The target is an Orange domain-containing protein with this sequence: MNELVSRIAEKVGIEPEVAEKAVGMMLGFLQREAADGPVAKMIEAIPGAMDLVARYNGEGEGKGLLGGLMSAIGGGGIMGLGQQLMAQGLGMGEITTLAKETIVVAREYAGDEAVDEVVASVPGLSQFV

The starting design is a 63-residue minibinder: SREEARAALLEGLEQLPPRVHEDFLDFFLRYSEYKLKNNPELLEAIRSVVEELKAEVRRRAAQ

Computed backbone of the complex, before any changes:
């Protein structure tokens, strides 16, 4: 069992399978949204994270039903991720806890500097961590 | 426009389980407040629609 998935499932209070998918979707989103370097470095440092990203790559992409409205408000990257996580049944409290615990694990393995760079490079992410 | 915001939010809610509908609406409003500081007319339209839809979600949950 991946330590990250195990910690997320326990901290959030959700099934490990749900946690695994949610984490993979979130990390895959970060990899697609962020500039090269910081996200890749973080993912490489966390045991099993690359496997999660590879397994769930593309699963968190919605149909973009909010696309036109998202364009009007300046893009829908993290908003789209949030919508897809909620589509898995996760409420805002669960999503917030998931994001915060993922950051905790990421800091333990990749170091604070790498994680700070990731948070700085993804618009809106700092509002949840 | 308000009508466009309403249609988009309703369509977004249809893809979500009912138990997260209010969380989604609140999340969308918070993100809109972050992004639309320079468009208060659109922001107020979104706020109005969010309030309307939250009331509707609450009515459906009370059945």
């Amino acid at each position: 069992m991946n330590e990250l998935v195990s910690r997320i499932a326990e901290k959030v209070g959700i099934e490990p399978e749900v946690a695994e998918k949610a984490v993979g979707m979130m990390l895959g989103f970060l990899q697609r949204e962020a500039a090269d370097g910081p996200v890749a470095k973080m993912i490489e440092a966390i045991p099993g994270a690359m496997d999660l990203v590879a397994r769930y790559n593309g699963e968190g992409e919605g149909k973009g039903l909010l696309g036109g409205l998202m364009s009007a408000i300046g893009g829908g990257g993290i908003m789209g991720l949030g919508q897809q996580l909620m589509a898995q049944g996760l409420g805002m409290g669960e999503i917030t806890t998931l994001a915060k615990e993922t950051i905790v694990v990421a800091r333990e393995y990749a170091g604070d500097e790498a994680v700070d760079e990731v948070v700085a490079s993804v618009p809106g992410l700092s509002q949840f961590v | 426009s308000r009508e466009e915001a309403r249609a988009a939010l309703l369509e977004g809610l249809e893809q979500l389980p009912p138990r997260v509908h209010e969380d989604f609406l609140d999340f969308f409003l918070r993100y809109s407040e972050y992004k639309l500081k320079n468009n208060p007319e659109l922001l107020e339209a979104i706020r109005s629609v969010v309030e309307e839809l939250k009331a509707e979600v609450r009515r459906r949950a009370a059945q």

The site is largely hydrophobic, formed by target L65, L66, L69, I73, M79 and M86 and bordered by glycine-rich loops. The binder lays F24, F27, F28 and Y31 of its second helix across it, while its first helix passes target L65 and L69. All structures and effects described here are computed predictions, not measurements. Each variant is built on and compared with the best design so far, called the template.

With L16Y and R19G in place, the binder is predicted to underperform the template. In the template, loop residue L16 rests on target M86 and A87, and R19, early in the second helix, hydrogen-bonds to the backbone of target G89. The variant cannot be placed reliably, but tyrosine may crowd the loop, and glycine has no side chain to reach the target.

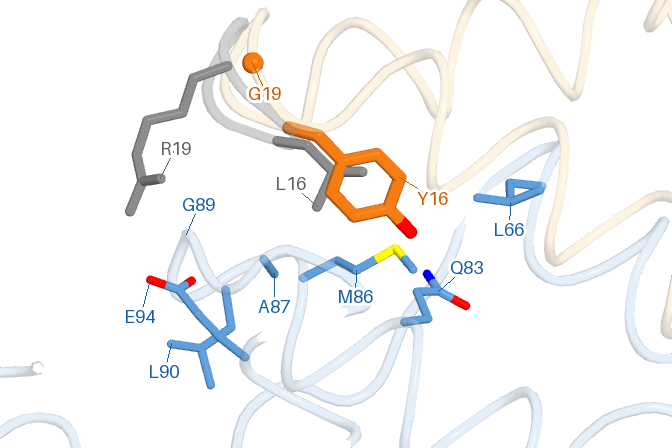
Binder substitutions L16Y and R19G near target M86, A87 and G89, with old side chains in gray, new ones in orange and target residues in blue. The close-ups each come from a single predicted structure, whose polar contacts are dashed; some don't hold up in repeat predictions, and the text doesn't count them.

For F24Q and F27L, the predicted change in binding is a decrease. The two rings cover the middle of the site, sharing target M79 and M86. No dependable pose emerges, though a polar glutamine and a smaller leucine would plausibly bury less of this greasy surface.

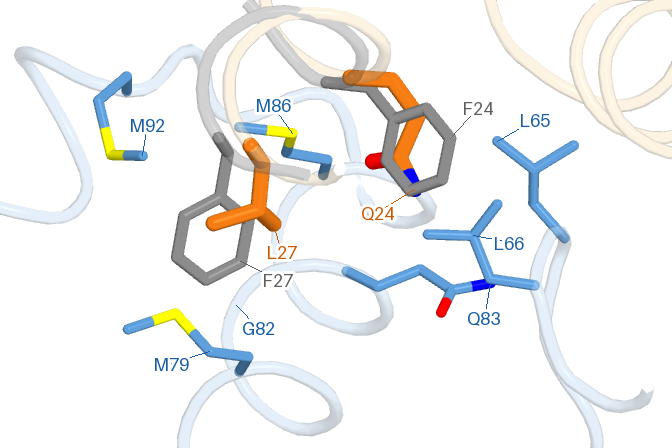
Binder F24Q and F27L beside target L66, M79, Q83, M86 and M92.

The computed effect of E4F with Y31Q on binding is favorable. E4, in the first helix, has no lasting contact, whereas F4 lies against target G68 and L69. Y31 touches target I73, I78 and M79; Q31 keeps M79 and adds a hydrogen bond to target Q127. Binder E11 also gains a hydrogen bond to the backbone of target L65. Either substitution could be responsible, and both enter the template.

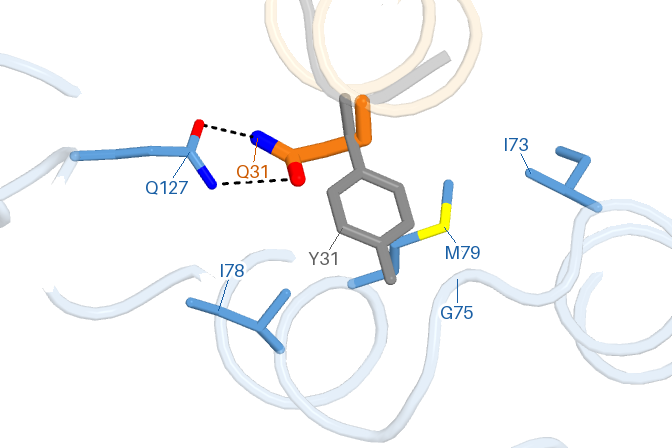
Binder Y31Q among target I73, I78, M79 and Q127.

Next to the template, the variant with P17F and S32A is predicted to bind worse. Loop position 17 trades target A87 for G89, while position 32 only grazes target I73 and M79 as either residue. Binder K35 and I46 lose touch with target I73. Proline's rigidity may help shape the loop, though the pair leaves that unproven.

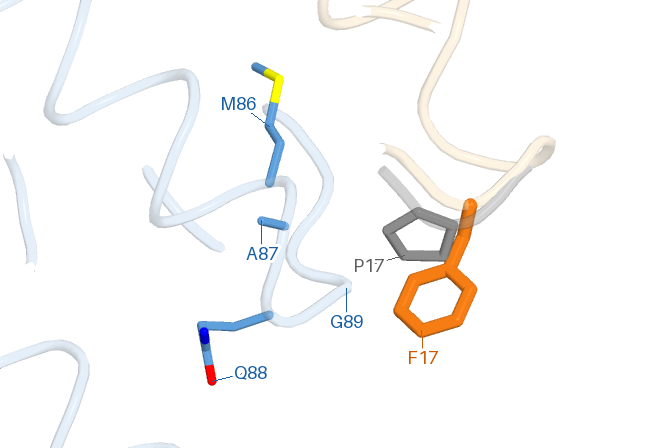
Binder P17F next to target A87, Q88 and G89.

Applying A8Y and L9E yields a far looser binder in the prediction. In the template's first helix, A8 fits against target L65 and L69, and L9 lies at the fringe of target L66 and L69. The variant's contacts are uncertain, but a bulky ring in a close space and a charge beside leucines are both plausible liabilities.

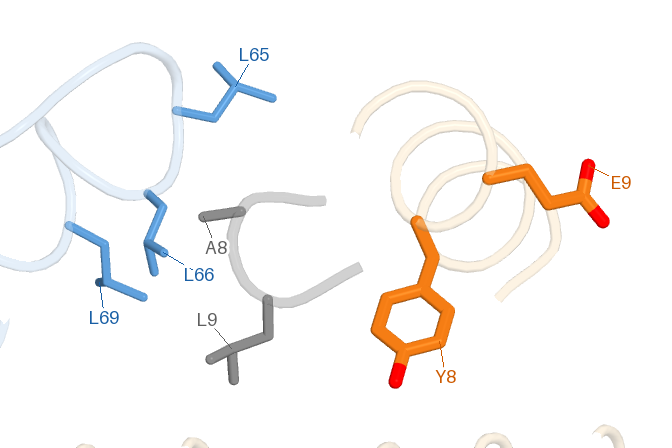
Binder A8Y and L9E, overlaid on the template's pose, near target L65, L66 and L69.

With L9R and R30K, the modelled complex weakens greatly. Neither original residue does much at the interface, R30 merely brushing target Q127, and the variant has no trustworthy pose, so contacts do not explain the loss. Both variants with a charge at position 9 fare badly, which hints that this leucine supports the binder's own fold.

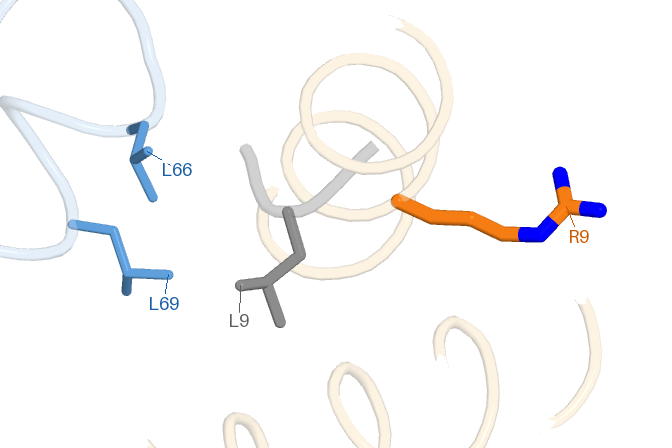
Binder L9R, overlaid on the template's pose, near target L66 and L69.

Carrying D23W, the binder is expected to fall far short of the template. D23, in the second helix, touches target M86 and M92 and hydrogen-bonds to the M92 backbone. Where tryptophan would sit is unresolved. A short carboxylate is well suited to accepting a bond from a backbone amide, a job the large indole ring cannot take over.

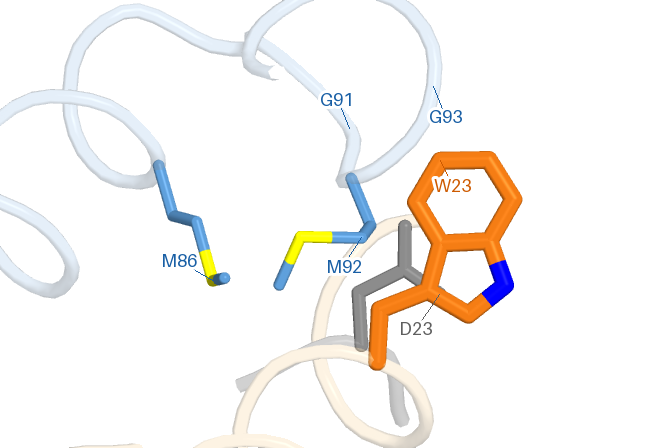
Binder D23W beside target M86, G91 and M92.

For A7L with R19A, computed binding decreases. Position 7 only skims target L65 before and after, so the added leucine seems to offer little. A19 gives up the arginine's packing and backbone hydrogen bond at target G89, the likelier cost, and binder F4 also slips off target G68.

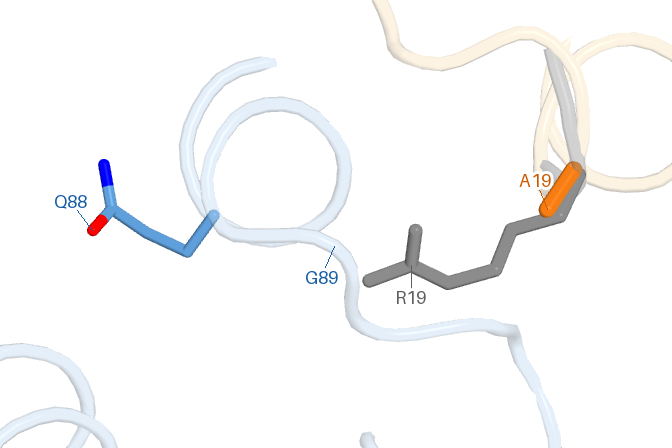
Binder R19A near target Q88 and G89.

The predicted effect of A5W with D23F is strongly unfavorable. A5 hardly reaches target L69 in the template, and the variant finds no reliable arrangement. Tryptophan may contribute, but the result echoes D23W: an aromatic ring again replaces the group that bonds to the backbone of target M92.

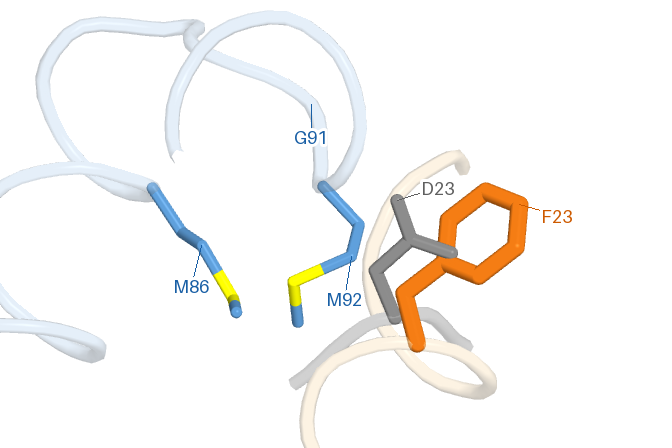
Binder D23F beside target M86, G91 and M92.

Compared with the template, the F4V and A8F variant is modelled to bind less well. F8 reaches target L66 as well as L65 and L69, but V4 loses the phenylalanine's hold on target G68 and L69. Binder E11 also loses its hydrogen bonds to the backbone of target L65 and L66. Bulk at position 8 may displace the first helix, so extra local contact need not mean a better interface.

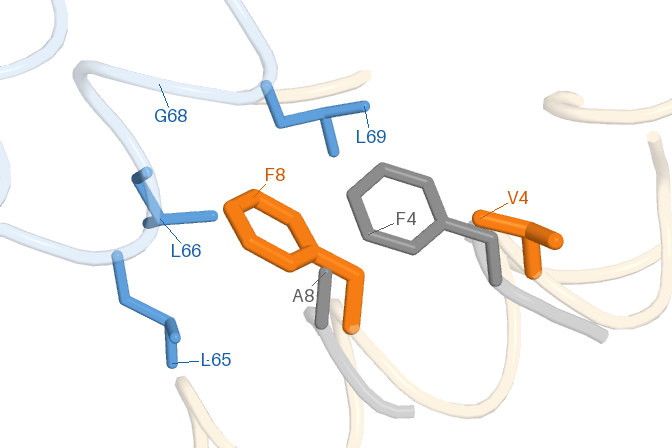
Binder F4V and A8F along target L65, L66, G68 and L69.

Together, F4E and A8L yield a much looser predicted binder. In the template, F4 and A8 both rest on target L69, and no firm pose shows what their replacements do. The pair probably combines two problems, a charge facing leucines and more bulk where alanine already fits.

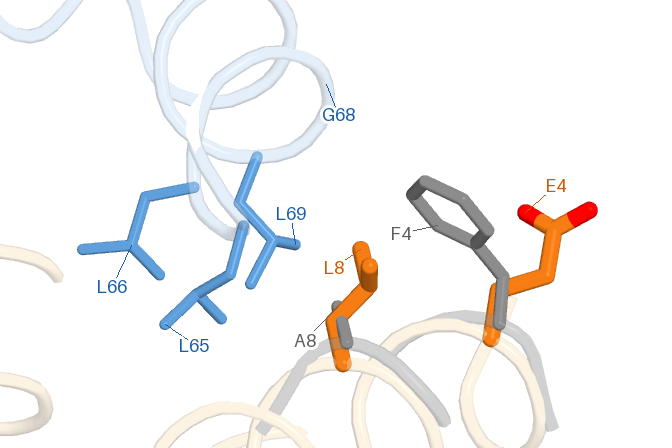
Binder F4E and A8L along target L65, L66, G68 and L69.

With F24I, the computed complex stays about as strong as before. F24 touches target L66, Q83 and M86, while I24 retains only M86. A ring therefore seems dispensable here, at least when another hydrophobic side chain takes its place. With no clear gain, the template keeps F24.

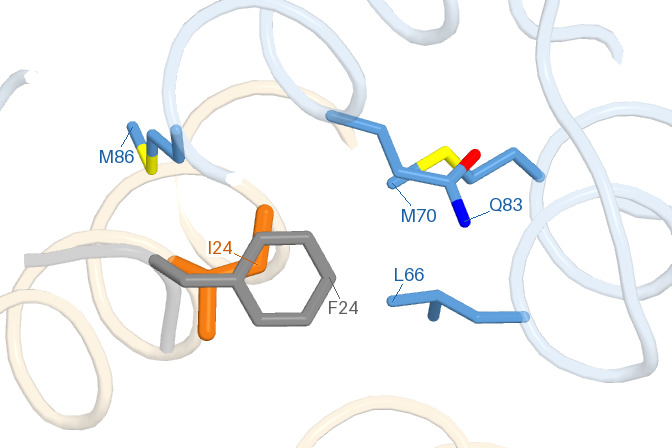
Binder F24I among target L66, M70, Q83 and M86.

With F4E and R30M in place, the binder is predicted to trail the template. E4 makes no steady contact where F4 covers target G68 and L69, and M30 only brushes target M92 and Q127. Every variant that removes F4 loses ground, which suggests the ring matters, although it never changes alone.

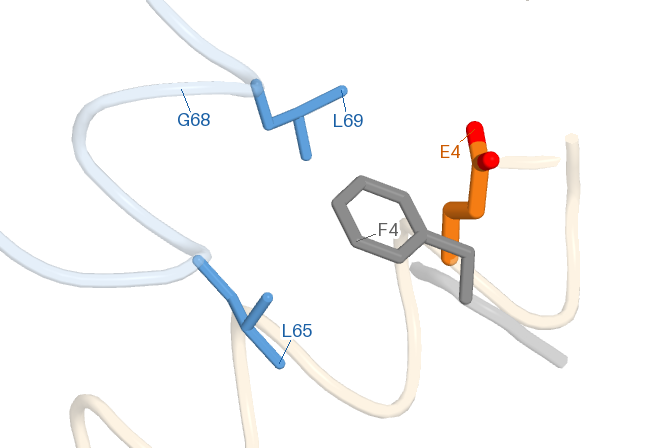
Binder F4E near target L65, G68 and L69.

For L16F with R19K, predicted binding drops sharply. The template's L16 nestles among target Q83, M86 and A87, and R19 bonds to the backbone of target G89. Although the variant's geometry is uncertain, these mild-looking substitutions could matter: phenylalanine is larger and flatter than leucine, and lysine keeps arginine's charge without its reach or broad hydrogen-bonding group.

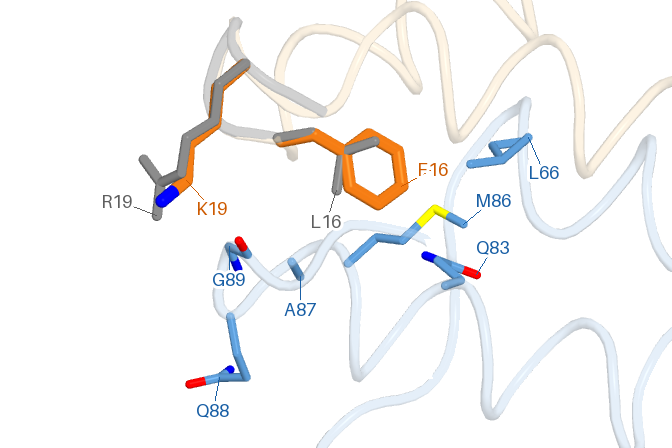
Binder L16F and R19K near target Q83, M86, A87 and G89.

The modelled effect of K35H on binding is favorable. At the end of the second helix, histidine keeps the lysine's contacts with target I73, G74 and G75 and adds target P123. Neighboring binder Y34 settles against target G124 and Q127. A compact ring seems to fit between these loops better than a flexible, charged chain, and H35 joins the template.

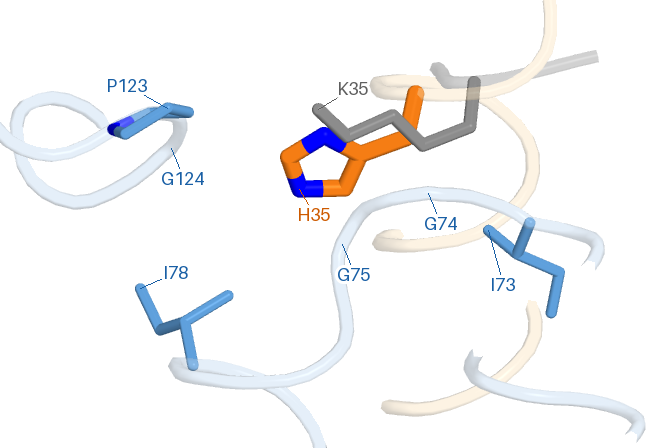
Binder K35H among target I73, G74, G75 and P123.

Next to this template, the A5I and H35F variant is predicted to bind better. I5 packs against target L69, which alanine scarcely reaches, and F35 retains the histidine's partners while adding target I78. The hydrogen bond to target Q83 passes from binder Q15 to the backbone of binder G12. Both substitutions plausibly bury more hydrophobic surface, and both are kept, though their shares cannot be separated.

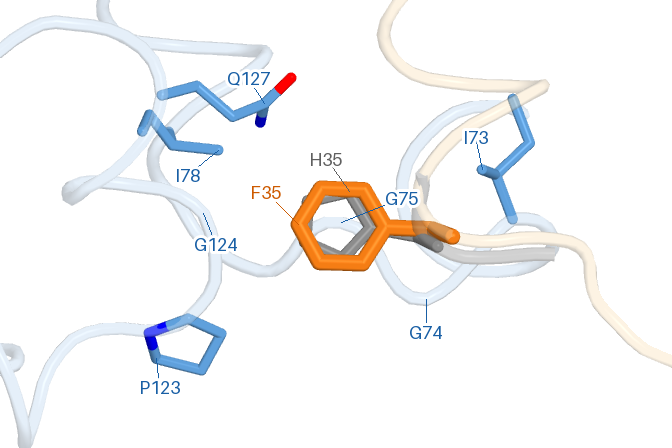
Binder H35F among target I73, G74, G75, I78 and P123.

The best design overall carries E4F, A5I, Y31Q and K35F, and is predicted to bind far better than the start: SREFIRAALLEGLEQLPPRVHEDFLDFFLRQSEYFLKNNPELLEAIRSVVEELKAEVRRRAAQ

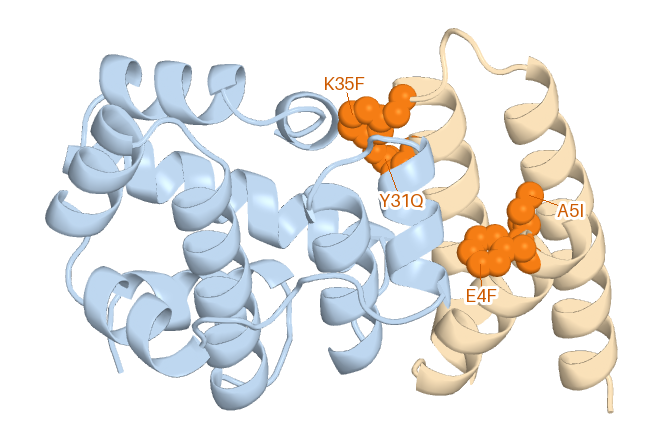
The whole final complex, with the target in pale blue, the binder in pale orange and side chains that differ from the start as orange spheres.

Against this target, the predictions favor a broad hydrophobic face with hydrogen bonds at its edges. Binder F24, F27 and F28 cover the center around target L66, M79 and M86, with isoleucine tolerated at 24. Near target L65 and L69, the favored first helix has a ring at position 4, isoleucine at 5, a small alanine at 8 and leucine at 9. Binder position 35 suits a ring that spans target I73 and P123.

At the edges, the predictions favor binder D23, R19 and E11 bonding to the target's backbone, Q31 meeting target Q127, and L16 and P17 kept in the binder's loop. The clearest thing to avoid is an aromatic residue at 23. Paired substitutions also argue, less directly, against bulk at 8, charge at 9, glutamate or valine at 4, rings at 16 or 17, and any of the tested replacements for R19.